Designing a minibinder against a Magnetospirillum HPt domain

The target is an HPt domain-containing protein from Magnetospirillum sp. LM-5.

Target sequence: MGRNEIGRLAHSLKSTSFLLGYQSAAECARRLELAAEAAAPSKISSLIEDLAQSLVPIFQDDSATSFRP

Starting minibinder: QKKEKEKEEEGENNIYFRIIRRKIIKYLLAKLLKSLLNSALKMTGIPPSTKKTKKKILKKLEKYAKEVEEEEDEEMEELVEEALEEIEEVEEAQ

This is the structural model for those sequences.
Amino acid sequence: MGRNEIGRLAHSLKSTSFLLGYQSAAECARRLELAAEAAAPSKISSLIEDLAQSLVPIFQDDSATSFRP
Amino acid sequence: QKKEKEKEEEGENNIYFRIIRRKIIKYLLAKLLKSLLNSALKMTGIPPSTKKTKKKILKKLEKYAKEVEEEEDEEMEELVEEALEEIEEVEEAQ
């Protein structure tokens, strides 16, 4: 259950990052997706940390104006 | 002259919708990351917010989610549905 959900979320994060043009984040998400079924929990946690770190510039570079031009 | 004016207005609307659509997709990305962090906590028992960087990301996610909820209207809901469909199509292709 939990591994399947992590794999699905990683797949969606890969697709979403790809649509936004965030190739580094999409690649991190791909690695997590591939590992979700069998990797040790500590490895999955490490991959999630890598993915979260790759997403930091996305939120820092975008500034506070979210949905208003 | 008339034709040029219509193209300029269409071009401006297209750019405006692209900017809004991109922001909506970022919101969906933020929600997905929050869900992932929660699922990881459930699986591993390791809290996702132990590092400074993760805490910043979670605060930005909550800020984005609140902004989207405040901006909901019929046009925004259409854009959210389109973004979700686009994401699902990419997911099916992968």
């Amino acid at each position: 259950m939990g591994r399947n959900e992590i794999g699905r979320l990683a797949h969606s994060l890969k697709s979403t990052s790809f649509l936004l043009g965030y190739q580094s984040a999409a690649e991190c998400a791909r690695r997590l997706e591939l590992a979700a079924e069998a990797a040790a929990p500590s490895k999955i946690s490490s991959l999630i940390e890598d993915l979260a770190q790759s997403l930091v510039p996305i939120f820092q570079d975008d500034s506070a104006t979210s949905f208003r031009p | 002259q008339k034709k040029e004016k219509e193209k300029e207005e269409e071009g401006e609307n297209n750019i405006y919708f692209r900017i809004i659509r991109r922001k909506i997709i970022k919101y969906l990305l933020a929600k997905l990351l929050k869900s992932l962090l929660n699922s990881a906590l459930k699986m591993t028992g390791i809290p996702p917010s132990t590092k400074k960087t993760k805490k910043k990301i979670l605060k930005k996610l909550e800020k984005y989610a609140k902004e989207v909820e405040e901006e909901e209207d019929e046009e925004m809901e259409e854009l959210v549905e389109e973004a979700l469909e686009e994401i699902e199509e990419v997911e099916e292709a992968q």

Every structure and every effect on binding described here is a computational prediction, not a measurement.

What happens if the binder's tyrosine 16 is changed to tryptophan? Predicted affinity holds about level. Neither ring, in the binder's first helix, keeps a steady hold on the target, so the larger one has little to offer. The starting design remains the parent sequence, on which the next variant is built.

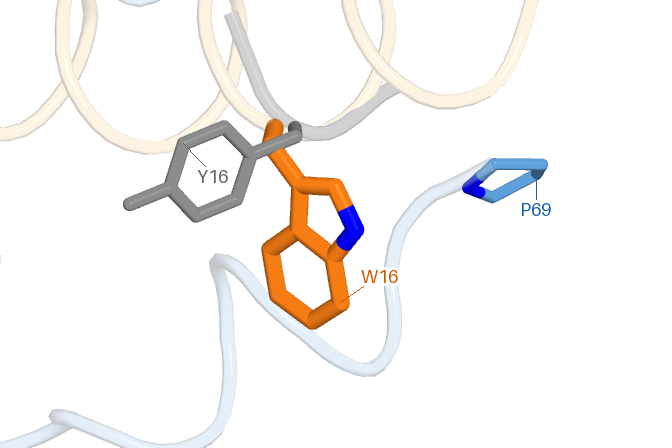
Tyrosine 16 to tryptophan near the target's Pro69, with the old side chain gray, the new one orange and the target residue blue. Dashes in these pictures mark polar contacts in a single prediction; the text goes by what most predictions agree on, which may be fewer bonds.

How about lysine 23 to methionine, together with glutamine 94 to alanine? Computed binding drops sharply, and the complex can no longer be modelled reliably. Lys23 had no steady partner, while Gln94, at the binder's tip, hydrogen-bonded to the target's Lys14. Alanine cannot make that side-chain bond, but either swap could be responsible.

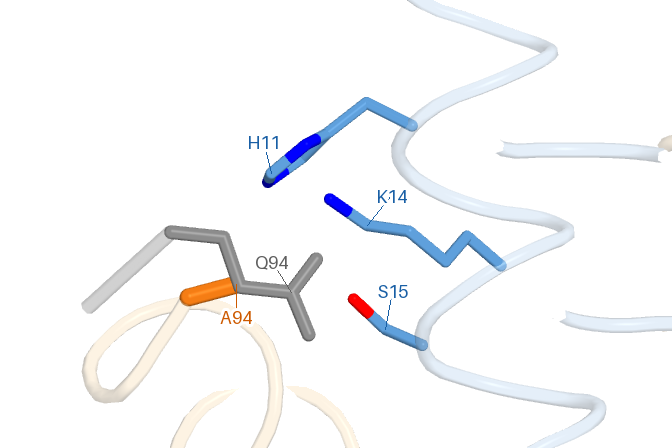
Glutamine 94 to alanine, with the target's His11, Lys14 and Ser15.

Suppose we take lysine 23 to arginine and glutamate 86 to methionine? Predicted affinity falls, again with the binder's placement uncertain. Arginine preserves the charge at 23, and Glu86, in the third helix, only grazed the target's Leu19. The old contacts do not explain the loss.

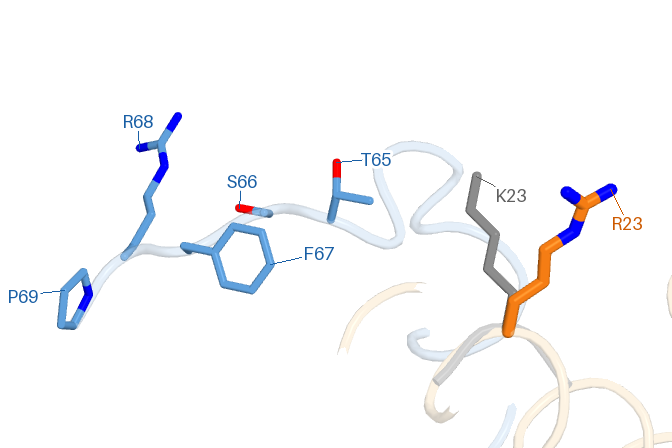
Lysine 23 to arginine, beside the target's Thr65 through Pro69.

What does lysine 51 to tyrosine do in the second helix? Computed binding goes up. The lysine formed a salt bridge with the target's Glu49; the tyrosine lies against that glutamate and hydrogen-bonds to the target's Ser45. A ring with a hydroxyl may suit this polar patch by covering surface while still offering a bond. This variant becomes the parent sequence.

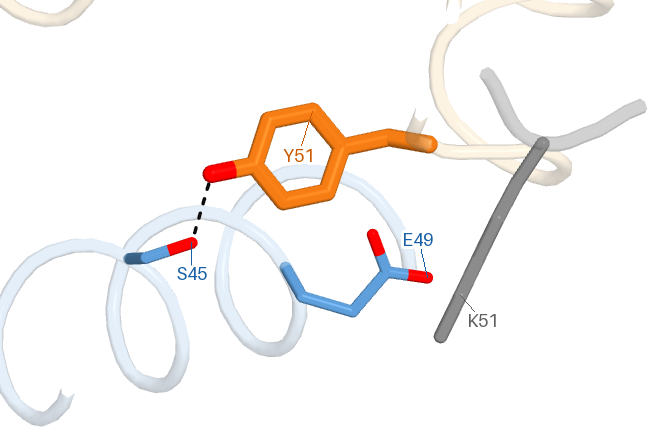
Lysine 51 to tyrosine, with the target's Ser45 and Glu49.

And phenylalanine 17 to methionine with glutamate 71 to asparagine? Predicted affinity rises. Position 17 has no steady target contact either way. At 71, in the second helix, the glutamate brushed the target's Phe67 and Arg68, whereas the asparagine settles against Arg68. The binder's Leu29 also regains a contact with the target's Phe59. We cannot divide the credit, and both swaps are carried forward.

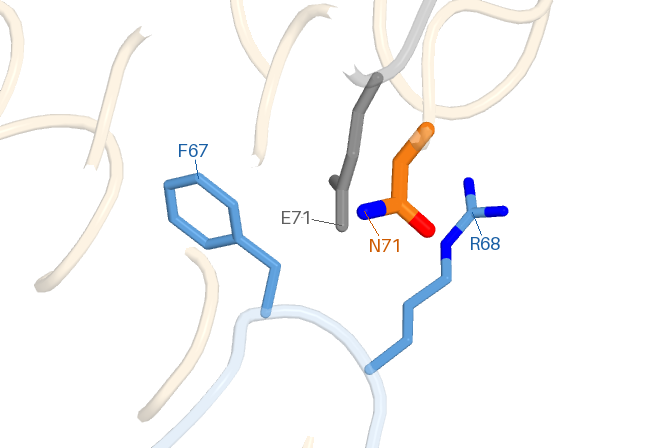
Glutamate 71 to asparagine, with the target's Phe67 and Arg68.

What follows from threonine 53 to lysine and alanine 83 to valine? Computed binding goes down a long way. Thr53, in the second helix, rested on the target's Ala52 and Val56, and the lysine finds no steady partner. A long, charged chain may be a poor match for those nonpolar groups. Position 83 stays off the interface, though valine's lower helix propensity could also matter.

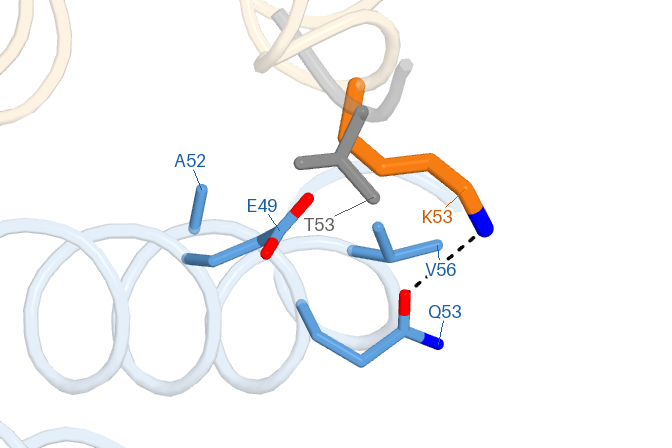
Threonine 53 to lysine, with the target's Glu49, Ala52, Gln53 and Val56.

Now, what of alanine 30 to arginine plus lysine 54 to phenylalanine? Predicted affinity rises. Arg30, in the first helix, keeps alanine's contact with the target's Phe59 and adds a salt bridge to its Asp62. Lys54 had no steady contact in the parent sequence, but Phe54 reaches from the second helix to the target's Ser45, Ile48 and Glu49. Either the charge pair or the new nonpolar cover could help, and both enter the parent sequence.

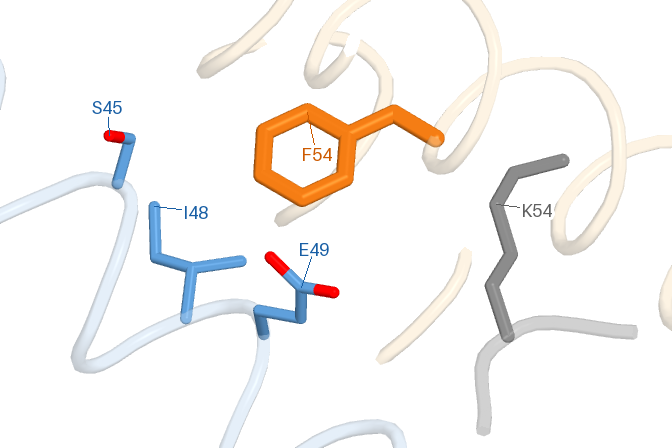
Lysine 54 to phenylalanine, the old binder laid onto the new pose, with the target's Ser45, Ile48 and Glu49.

Where do serine 39 to threonine and glutamate 78 to glutamine take us? To a steep fall in predicted affinity. Ser39, in the first helix, skimmed the target's Glu5, Ile6 and Leu9; threonine sits more firmly on Glu5 and Ile6. Position 78 has no steady contact. Farther along, the binder's Arg22 and Lys26 lose hydrogen bonds to the target's Leu20 backbone and Tyr22, respectively. The extra methyl may nudge the helix, though the pairing leaves that unproven.

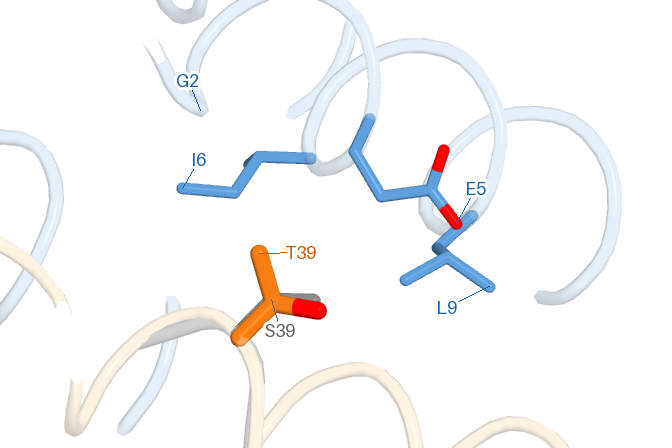
Serine 39 to threonine, with the target's Glu5, Ile6 and Leu9.

Next, what about serine 35 to isoleucine and valine 90 to methionine? Computed binding goes down heavily, and no dependable arrangement of the complex emerges. Ser35, in the first helix, touched the target's Leu9, and Val90, in the third, its Ser15. Both replacements are bulkier, so crowding at either site is plausible.

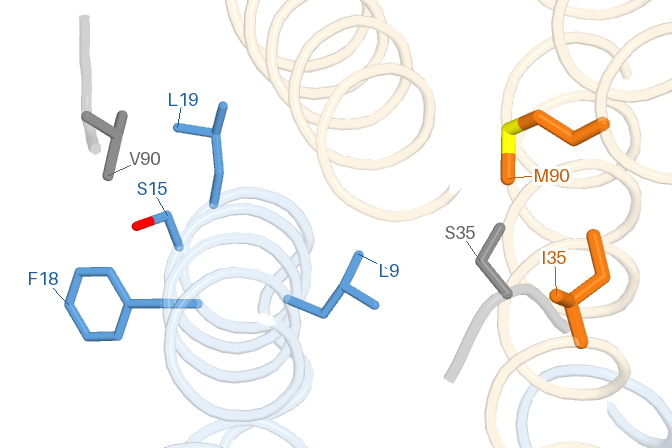
Serine 35 to isoleucine and valine 90 to methionine, with the target's Leu9, Ser15, Phe18 and Leu19.

How does the binder respond to phenylalanine 54 to tyrosine and glutamate 91 to aspartate? Its predicted affinity falls a great deal. Tyr54 hydrogen-bonds to the backbone of the target's Ser45 and stays on Ile48, but leaves Glu49. Glu91, in the third helix, hydrogen-bonded to the target's Ser12 and, through its backbone, to His11. The shorter aspartate loses both bonds and bonds to the target's Ser15 instead. Reach may matter at 91, though the hydroxyl at 54 could share the blame.

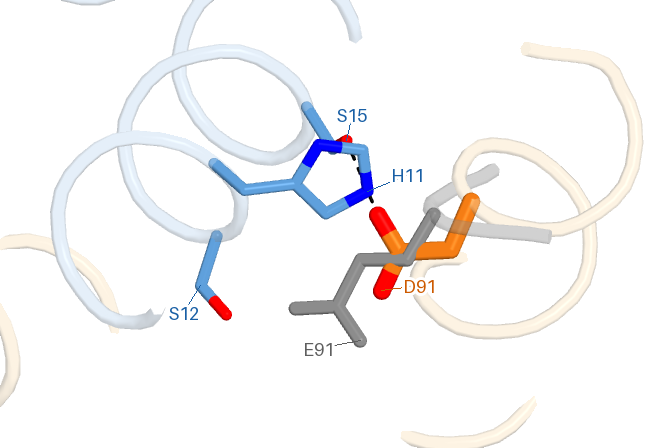
Glutamate 91 to aspartate, with the target's His11, Ser12 and Ser15.

What if we combine arginine 30 to alanine with phenylalanine 54 to leucine? Computed binding goes up. Ala30 gives up the salt bridge to the target's Asp62 but still touches its Phe59. Leu54 leaves the target's Ser45 and keeps Ile48 and Glu49, while the binder's Ala40 reaches Ile48 and its Thr50 hydrogen-bonds to Glu49. This is the new parent sequence.

With alanine restored, it differs from the earlier parent sequence that carried Ala30 and Lys54 only at 54. Leucine therefore earns the predicted gain over lysine, probably by giving the target's Ile48 a compact hydrophobic partner.

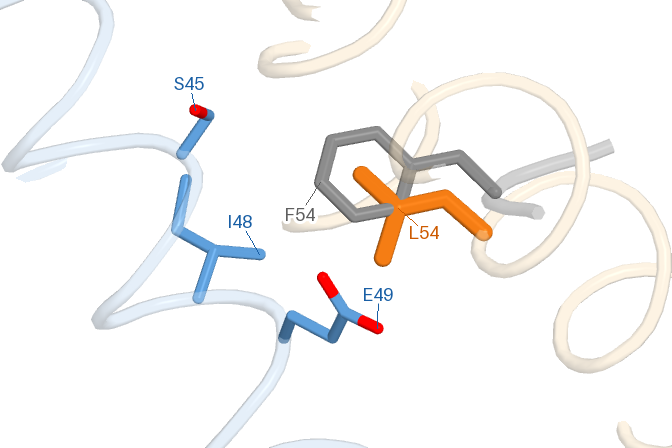
Phenylalanine 54 to leucine, with the target's Ser45, Ile48 and Glu49.

What about the position next door, threonine 53 to leucine? Predicted affinity falls steeply. In this parent sequence the threonine touches the target's Glu49; leucine meets Ala52, Gln53 and Val56 instead. The binder shifts, and its Leu29 loses the target's Tyr22 and Leu55. Since the lysine variant also fared badly, this site may prefer a small side chain, whatever local contacts a larger one can make.

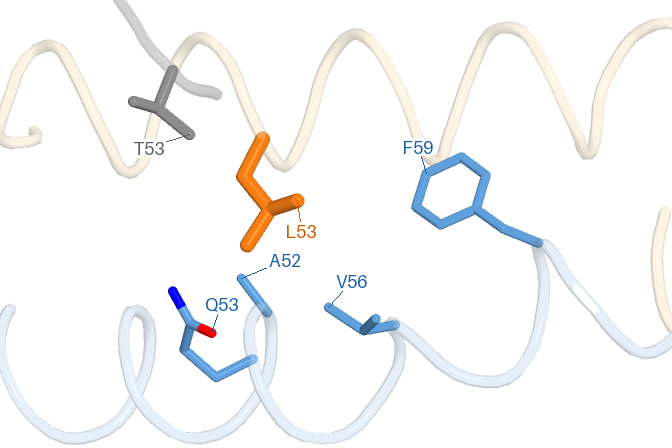
Threonine 53 to leucine, the old binder laid onto the new pose, with the target's Ala52, Gln53, Val56 and Phe59.

Do asparagine 14 to serine and glutamate 82 to valine change anything? Computed binding goes down. Neither position, in the first and third helices, has a steady target contact before or after. Yet the binder's Leu29 loses the target's Tyr22, Leu55 and Phe59, which suggests an indirect effect on how the helices sit.

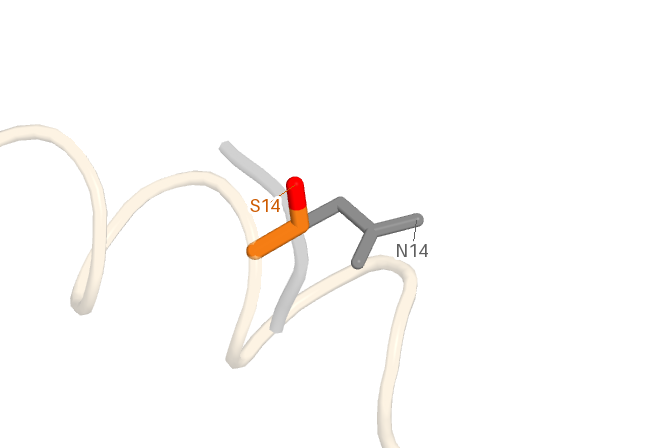
Asparagine 14 to serine, with no target residue close enough to draw.

What comes of glutamate 86 to glutamine with valine 90 to alanine? A large drop in predicted affinity. Glu86 lay against the target's Leu19, which glutamine scarcely reaches. Ala90 keeps valine's contact with the target's Ser15 and adds Leu19, while the binder's Leu29 again loses its hold on Tyr22, Leu55 and Phe59 of the target. These neighbors in the third helix may help seat the whole binder, but their effects cannot be separated.

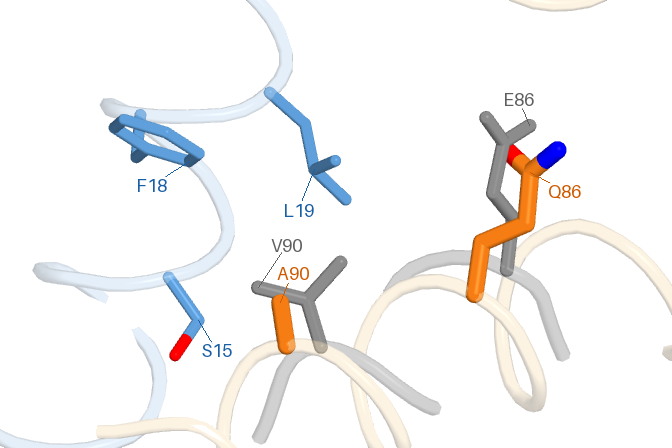
Valine 90 to alanine and glutamate 86 to glutamine, with the target's Ser15, Phe18 and Leu19.

Does a charge reversal, glutamate 67 to lysine, matter? Computed binding is essentially unchanged. The glutamate, in the second helix, had no steady partner, and the lysine touches the target's Thr65. A contact at this edge seems to be worth little, and the parent sequence stays as it is.

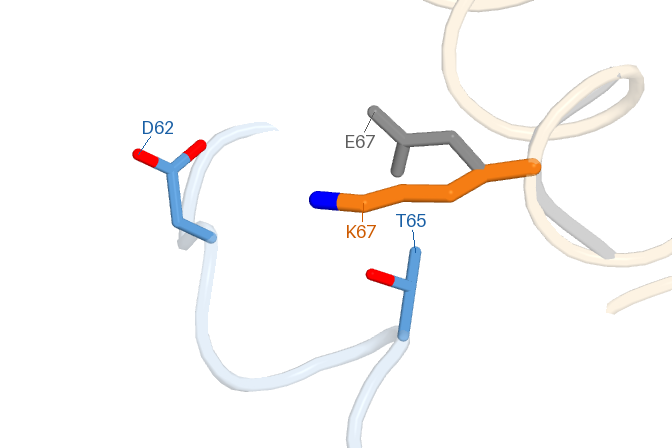
Glutamate 67 to lysine, with the target's Asp62 and Thr65.

And if we make lysine 26 to glycine and glutamate 91 to glutamine? Predicted affinity falls. Lys26 stretched from the first helix across the target's Leu20 and Ile58 and formed a salt bridge with its Asp62. Glycine, which also tends to loosen helices, hardly reaches the target. Gln91 stays against the target's His11 and Ser15 but loses the hydrogen bonds to His11 and Ser12, as aspartate did. Either loss could account for the result.

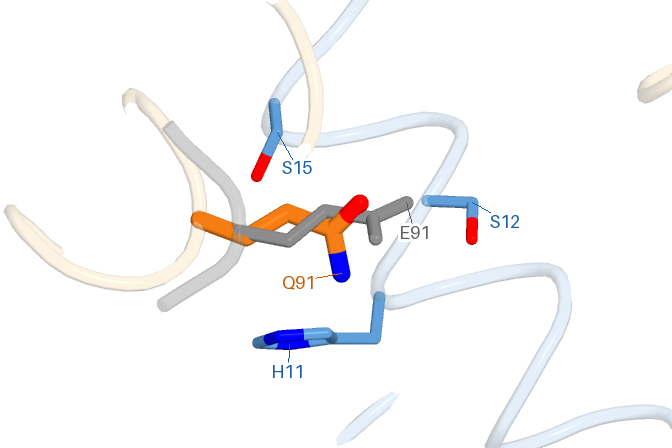
Glutamate 91 to glutamine, with the target's His11, Ser12 and Ser15.

What is the effect of tyrosine 64 to alanine and glutamate 89 to lysine? Computed binding goes down sharply. Tyr64, in the second helix, covered the target's Phe59 and Asp62, and alanine reaches neither. The binder's Ala30 also slips off Phe59. Position 89 has no steady contact, so the missing ring is the likelier cause, although it is not tested alone.

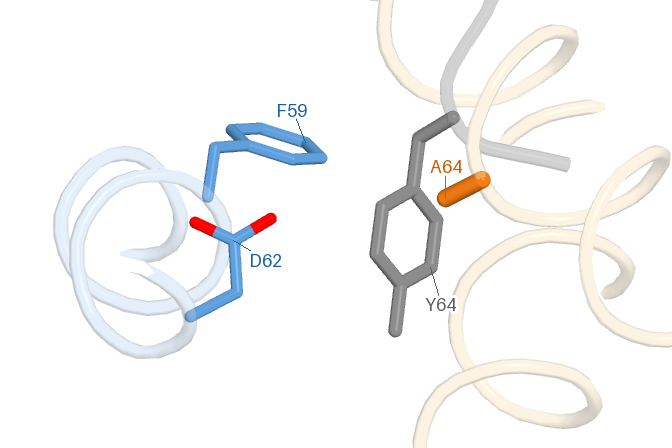
Tyrosine 64 to alanine, with the target's Phe59 and Asp62.

What does glutamate 82 to valine do by itself? Predicted affinity falls, so this swap is enough to hurt without Ser14. Position 82 still makes no steady contact, but the binder's Ile25 loses the target's Leu19, and its Leu29 loses Tyr22 and Leu55. Valine branches close to the backbone and may unsettle the third helix, disturbing the interface from a distance.

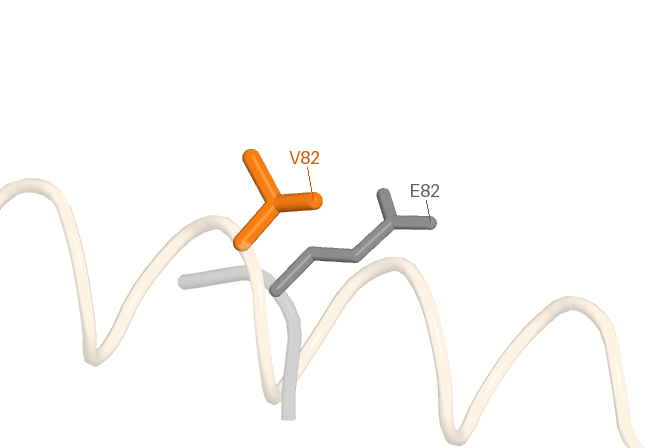
Glutamate 82 to valine, with no target residue near enough to show.

How do leucine 33 to phenylalanine and isoleucine 57 to leucine fare? Computed binding goes down. Phe33, in the first helix, adds the target's Leu51 to Ala52 and Leu55. Leu57, in the second, adds the target's Leu55 to Ala52 and Val56. But the binder's Leu36 and Ala40 lose the target's Ile48, and its Met43 loses Pro41. One or both swaps may overfill the middle of the interface and lift its neighbors away.

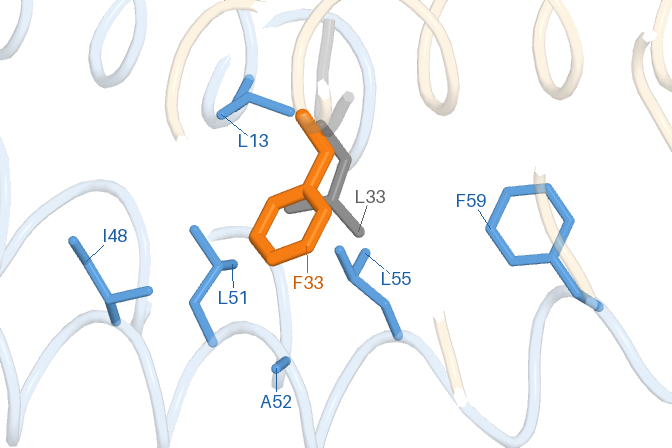
Leucine 33 to phenylalanine, with the target's Ile48, Leu51, Ala52 and Leu55.

The best design overall is thus the one that introduced Leu54. It differs from the start by phenylalanine 17 to methionine, lysine 51 to tyrosine, lysine 54 to leucine and glutamate 71 to asparagine. Its predicted affinity is far higher, and its interface is modelled with confidence.

Final sequence: QKKEKEKEEEGENNIYMRIIRRKIIKYLLAKLLKSLLNSALKMTGIPPSTYKTLKKILKKLEKYAKEVEENEDEEMEELVEEALEEIEEVEEAQ

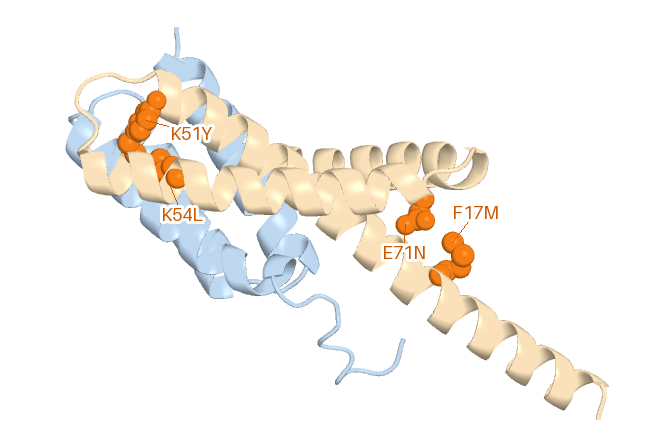
The final complex, target pale blue and binder pale orange, with side chains that differ from the start as orange spheres.

So what does this target want? The predictions favor a hydrophobic strip on the binder's first helix: Ile25 against the target's Leu19 and Leu20, Leu29 against its Tyr22, Leu55 and Phe59, and Leu32, Leu33 and Leu36 across the surface formed by its Leu9, Leu13, Ile48 and Ala52. From the second helix they favor leucine at 54 for the target's Ile48, isoleucine at 57 for its Val56, and Leu61 and an aromatic ring at 64 for its Phe59. Tyrosine at 51 helps when introduced, though it keeps no steady contact in the final model.

At the rim, the predictions favor polar side chains with the right reach: Lys26 for the target's Asp62, Thr50 for its Glu49, Glu91 for its His11 and Ser12, and Gln94 by its Lys14 and Ser15. They argue against a larger residue at 53 and against valine at 82. More tentatively, because those swaps came in pairs, they discourage extra bulk at 33, 35 and 39 and changes to Glu86 or Val90. A new local contact is worth little if the established ones come apart to make room for it.